The target was gamma-aminobutyric acid receptor-associated protein-like 2.

Target sequence: MKWAFKEEHSLESRCQESSKIRSKYPDRIPVVVEKAPKSSIQDIDKRKFLVPSDLTVAQFMYIIRKRIQLPPEKAMFLFVNKVLPTTSSTMGAIYEEHKDEDGFLYIAYSGENTFGN

Starting nanobody, numbered sequentially along its chain: QVQLQESGGGLVQPGGSLRLSCAASGFSFRSSLMSWVRQAPEKGLEWVSTIYEDGDEKYYKDSVKGRFTVSRDNAKNTLYLQMNSLKPEDAAQYYCARTFGNDDDPKDIIILLRGQGTQVTVSS

All structures and binding outcomes here were predicted from computer-generated interfaces, and none was measured.

The first mutant combined S to L at position 31, R to F at position 98 and F to W at position 100. S31 had rested against target D27, R98 had formed a salt bridge with target D54, and F100 had contacted target F49 through P52 and I63. The triple change was predicted to hurt binding greatly, so the starting design remained the current lead. The mutant could not be placed reliably on the target, and no single replacement could be blamed.

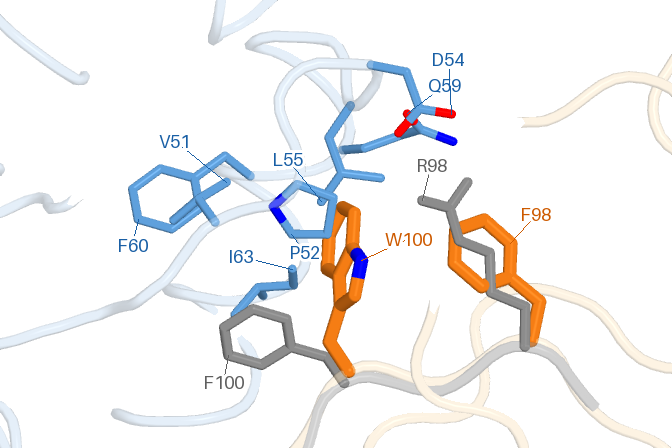
F to W at 100 and R to F at 98, overlaid on the starting pose near target V51, P52 and D54, with old side chains gray, new ones orange and target residues blue. Only one of the repeated predictions is pictured each time, with dashes for its possible hydrogen bonds; a bond that most other predictions lack is treated as absent in the text.

The second mutant carried I to E at position 110 in CDR3, where isoleucine had touched target Y62, I63, K66 and R67. It was predicted to gain affinity and became the current lead. E110 still touched target I63 and formed a salt bridge with R67, suggesting that an acid suited this basic helix. The pose also shifted: binder Y52 met target Y25 and R28, while binder S28 and R30 lost their polar contacts.

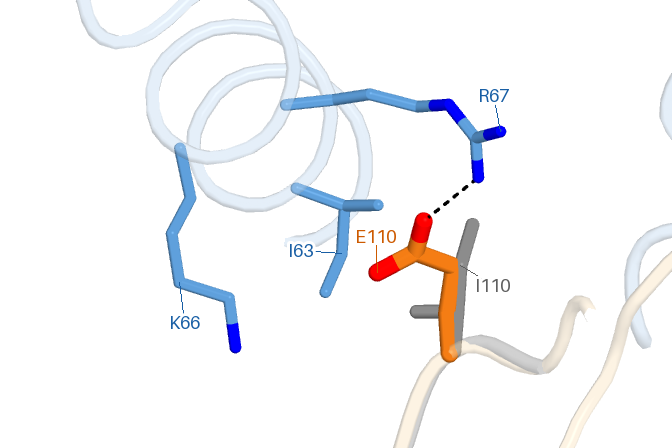
I to E at 110 near target I63, K66 and R67, with the old binder overlaid on the new pose.

E to D at position 110 shortened the side chain that had reached target I63 and R67. The modelled outcome was a much looser binder, and E110 stayed. D110 kept both contacts and added a salt bridge with target K46, so the contacts did not explain the loss.

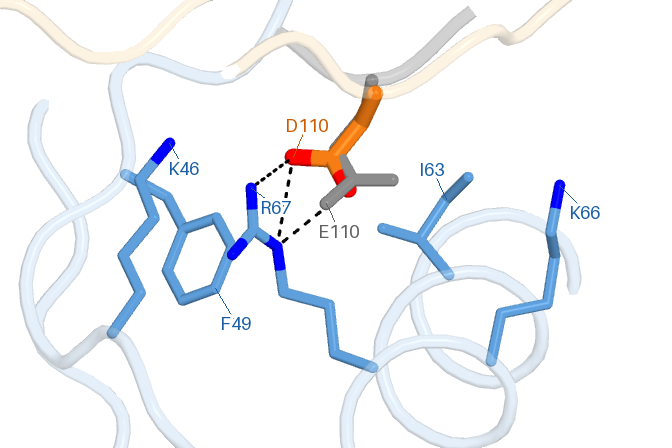
E to D at 110 near target K46, I63 and R67.

F to L at position 100 replaced a CDR3 ring surrounded by target F49, V51, P52, L55, F60 and I63. Against the target, this mutant was predicted to perform worse than the current lead and was dropped. Leucine reached only V51 of that group, probably being too small to fill the hydrophobic site.

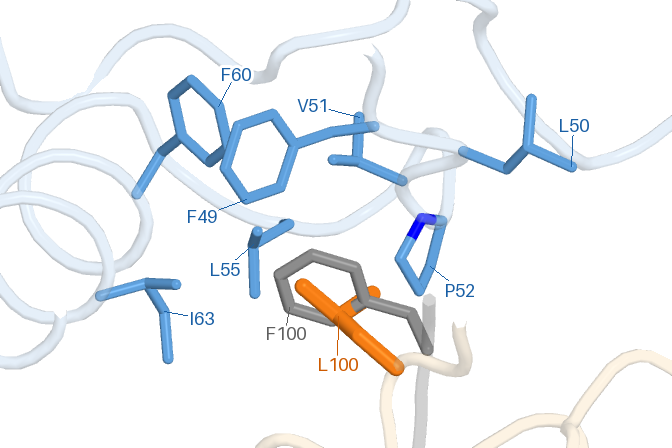
F to L at 100 among target F49, V51, P52, L55, F60 and I63.

Next came N to K at position 102, where asparagine had lain against target K46. The change was predicted to hurt binding severely and was discarded. The new lysine touched target K48 and sat close to target K46, making repulsion between positive charges a likely cause.

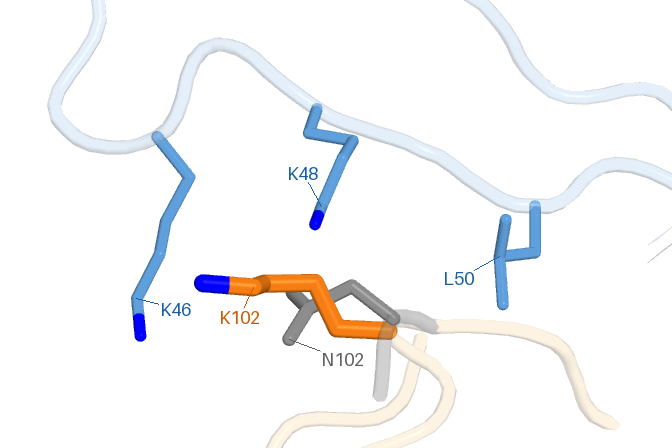
N to K at 102 near target K46, K48 and L50.

In CDR2, Y to D at position 52 removed a ring that had leaned on target Y25 and R28. This mutant was expected to gain affinity and became the current lead, with E110 retained. D52 stayed against target Y25 and formed a hydrogen bond to it. A small hydrogen-bond acceptor may have suited that tyrosine better than another bulky ring did.

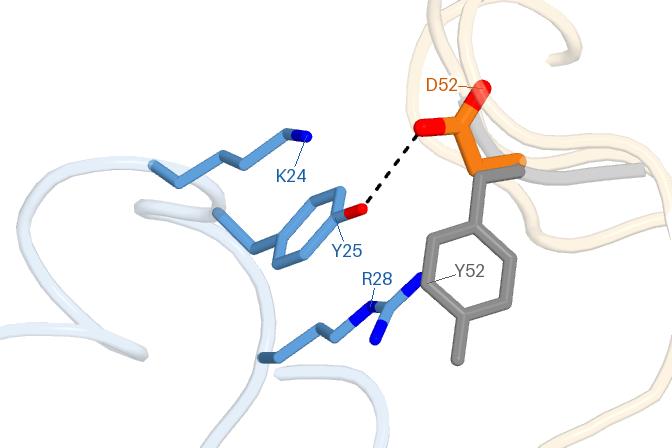
Y to D at 52 near target K24, Y25 and R28.

G to L at position 101 added a side chain to a residue whose backbone had hydrogen-bonded to that of target L50. The prediction was for looser binding than the current lead, which stood. The backbone bond survived, and contacts appeared elsewhere, including a backbone pairing of binder D103 with target K48. These contacts offered no clear reason for the decline.

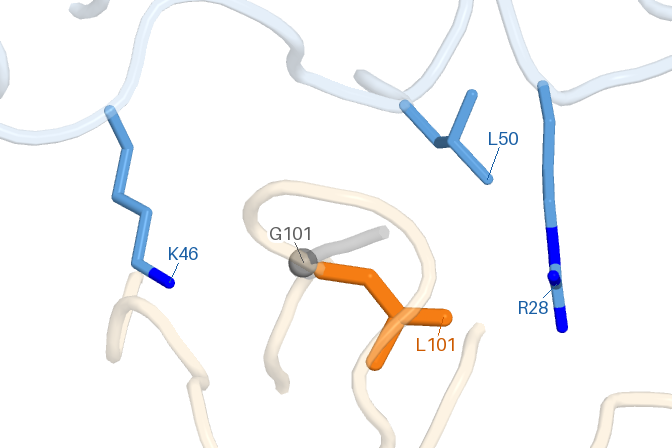
G to L at 101 near target R28, K46 and L50.

I to K at position 111 altered a residue that had only grazed target I63. The mutant was predicted to perform far worse against the target than the current lead and was set aside. K111 made no consistent target contact, leaving the loss unexplained at the interface. Possibly the isoleucine supported the shape of CDR3, or extra positive charge was unfavorable near a basic surface.

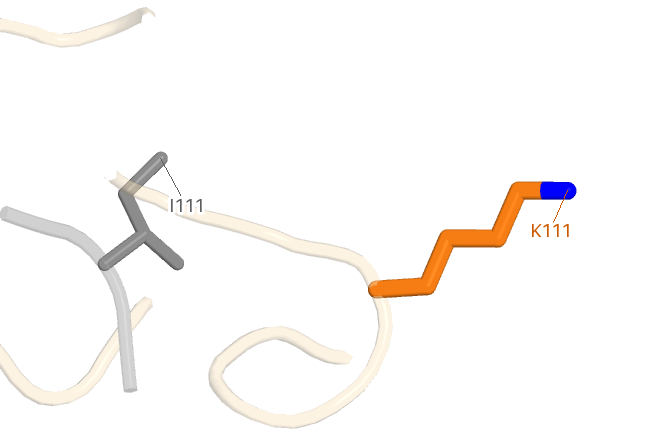
I to K at 111, with the old binder overlaid on the new pose and no target residue near enough to show.

The next mutant joined G to E at position 101, N to L at position 102 and D to P at position 108. G101 and N102 had hydrogen-bonded to the target backbone at L50 and K48, respectively, and D108 had formed salt bridges with target K46 and R67. The combined change was predicted to hurt binding greatly and was not kept. E101 added a salt bridge with target R28 and L102 met target F49 and R67, but P108 had no lasting partner. Losing the acid at 108 was a plausible cost, although it was not tested alone.

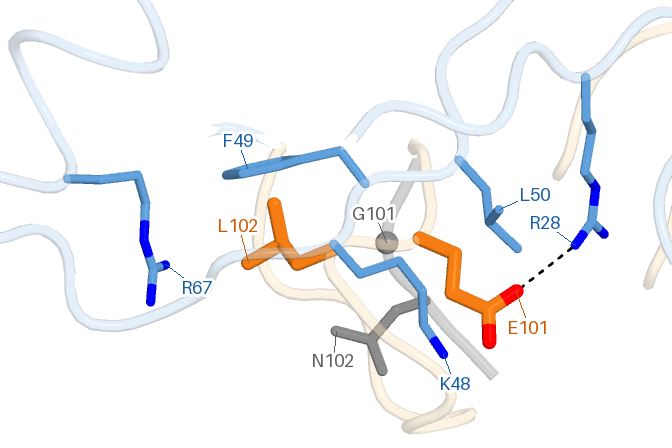
N to L at 102 and G to E at 101 near target R28, F49, L50 and R67, with the old binder overlaid on the new pose.

Another mutant combined R to S at position 30, G to L at position 101 and N to L at position 102. R30 had no stable target contact, while G101 and N102 had bonded to the target backbone at L50 and K48. The mutant was expected to roughly keep the affinity of the current lead and did not displace it. S30 stayed free of the target, L101 kept its bond and lay against target L50, and L102 touched target K46 and F49. Because leucine at 101 alone had been unfavorable, one or both companion replacements apparently compensated.

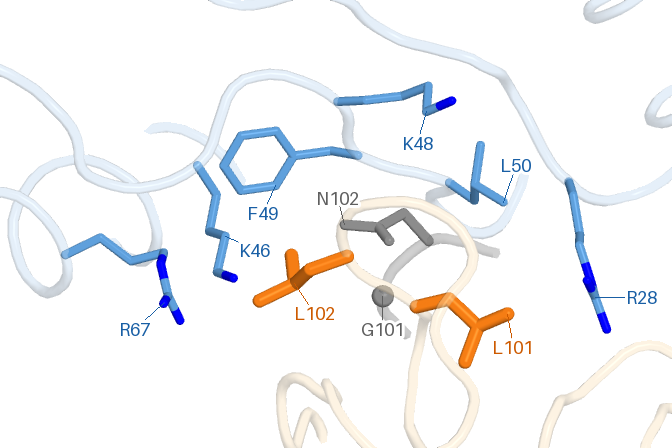
N to L at 102 and G to L at 101 near target K46, K48, F49 and L50.

E to W at position 110 exchanged the acid that had touched target I63 and paired with R67 for a large aromatic residue. The computed result was a looser binder, so glutamate was retained. W110 lay along target Y62, I63 and K66 without a salt bridge, and binder F100 and L112 lost some hydrophobic contacts. As with the original isoleucine, nonpolar contact here seemed to be worth less than glutamate's combination of charge and reach.

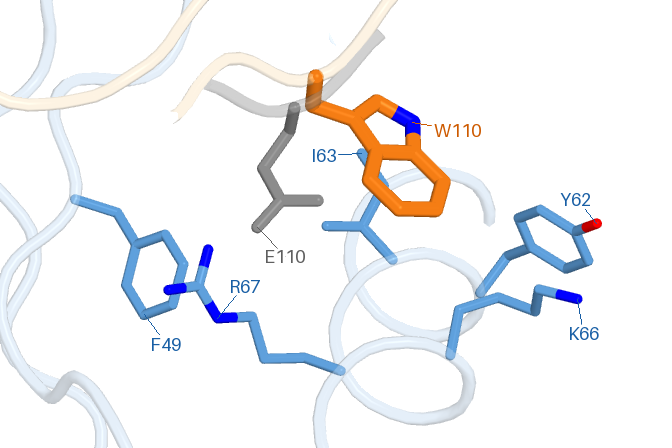
E to W at 110 near target Y62, I63, K66 and R67.

L to W at position 112 enlarged a residue that had rested on target P52 and L55. Against the target, the mutant was predicted to perform about as well as the current lead, and leucine stayed. W112 kept both contacts and also reached target D54 and Q59, while binder F100 lost touch with target F49. The gain and loss may have cancelled.

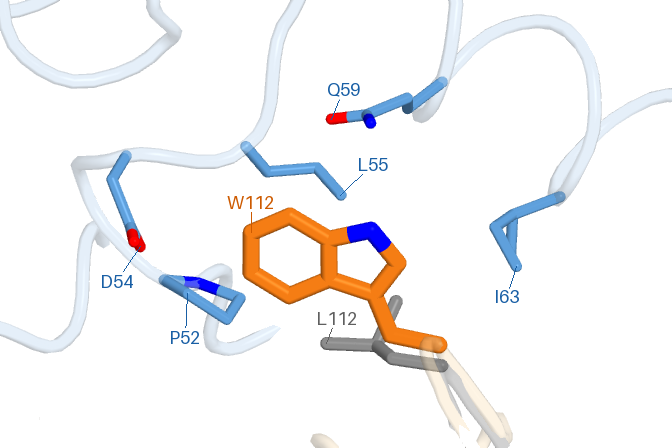
L to W at 112 near target P52, D54, L55 and Q59.

G to L at position 101 and N to L at position 102 were then combined with I to P at position 109. G101 and N102 had bonded to the target backbone at L50 and K48, whereas I109 had no regular target partner. The change was predicted to help binding, and all three replacements entered the current lead.

L101 kept its backbone bond and rested on target L50, L102 contacted target K46, F49 and R67, and binder D103 gained contacts with target K46 and the backbone of R47. P109 did not engage the target, but proline restricts backbone motion and may have favored a useful loop shape. The earlier mutant with both leucines differed at position 30 as well as 109, so the benefit could not be assigned to proline alone.

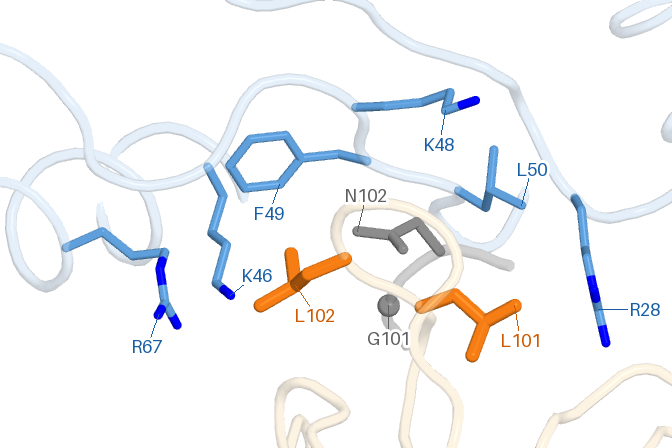
N to L at 102 and G to L at 101 beside target K46, F49, L50 and R67.

The following mutant carried D to Y at position 52, L to N at position 102 and D to Y at position 103. D52 had hydrogen-bonded to target Y25, L102 had touched target K46, F49 and R67, and D103 had contacted target K46 and bonded to the backbone of R47 and K48. The mutant was predicted to lose a great deal of affinity and was dropped. Y52 lacked the bond to target Y25, N102 no longer reached target R67, and Y103 engaged only target K48. Salt bridges were also rearranged across CDR3. Any of these differences could have contributed.

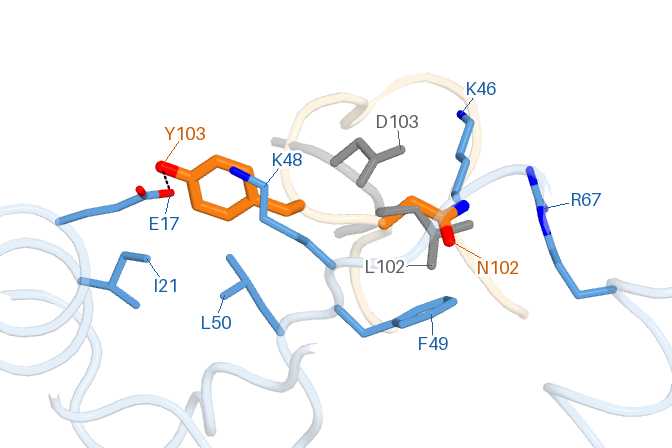
D to Y at 103 and L to N at 102 near target K46, K48, F49 and R67.

F to A at position 100 removed the ring that had contacted target F49, L50, V51, P52 and I63. The modelled outcome was looser binding than the current lead, and phenylalanine stayed. Like leucine before it, alanine touched only target V51, supporting the inference that this site needed a broad hydrophobic side chain.

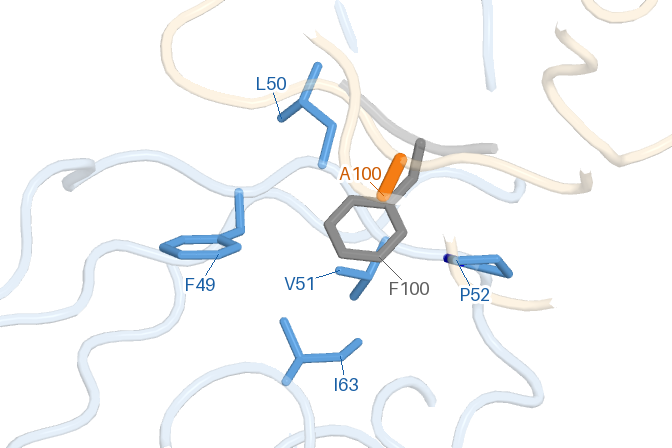
F to A at 100 among target F49, L50, V51, P52 and I63.

L to V at position 101 trimmed a residue that had lain against target L50 and paired with its backbone. The mutant was predicted to perform on par with the current lead, which was left unchanged. Valine preserved both interactions, suggesting that leucine's extra length mattered little.

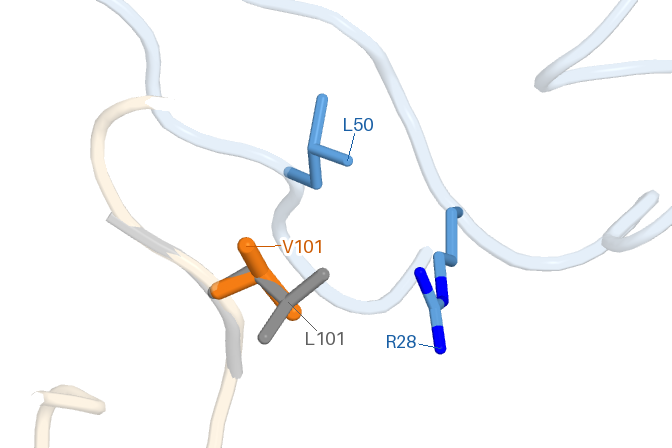
L to V at 101 near target R28 and L50.

The best design overall carried five replacements: Y to D at position 52, G to L at position 101, N to L at position 102, I to P at position 109 and I to E at position 110. It was predicted to bind far better than the starting nanobody, and its interface was modelled with confidence.

Final sequence: QVQLQESGGGLVQPGGSLRLSCAASGFSFRSSLMSWVRQAPEKGLEWVSTIDEDGDEKYYKDSVKGRFTVSRDNAKNTLYLQMNSLKPEDAAQYYCARTFLLDDDPKDPEILLRGQGTQVTVSS

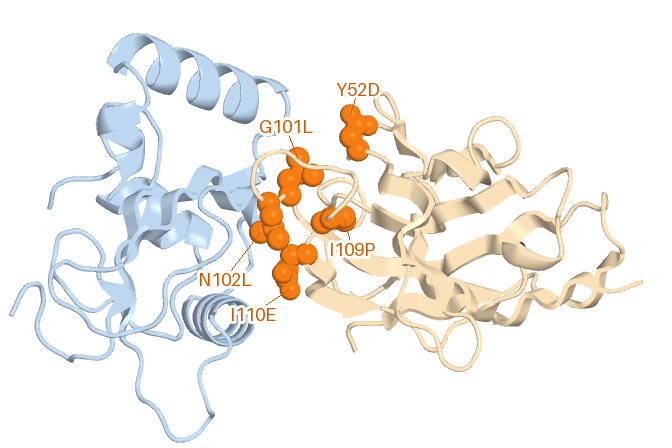
The whole final complex, with the target pale blue, the binder pale orange and the side chains that differ from the start as orange spheres.

The predictions favored an interface carried mainly by CDR3. At its center, binder F100 covered the hydrophobic site around target F49, V51, P52 and I63, flanked by leucine or tryptophan at 112. Binder positions 101 and 103 paired with the target strand through their backbones. Leucine or valine suited 101 when accompanied by L102 and P109, although leucine introduced alone did not.

Around this core, the predictions favored acids facing the target's basic residues, most clearly glutamate at 110 near target K66 and R67, and a small hydrogen-bonding aspartate at 52 beside target Y25. The best design also paired binder E53, D104 and D108 with target R28, K48 and K46, respectively, and binder R98 with target D54, though these pairs were not tested singly. The predictions argued against smaller side chains at 100, lysine at 102 or 111, and either a shorter acid or a hydrophobic residue at 110.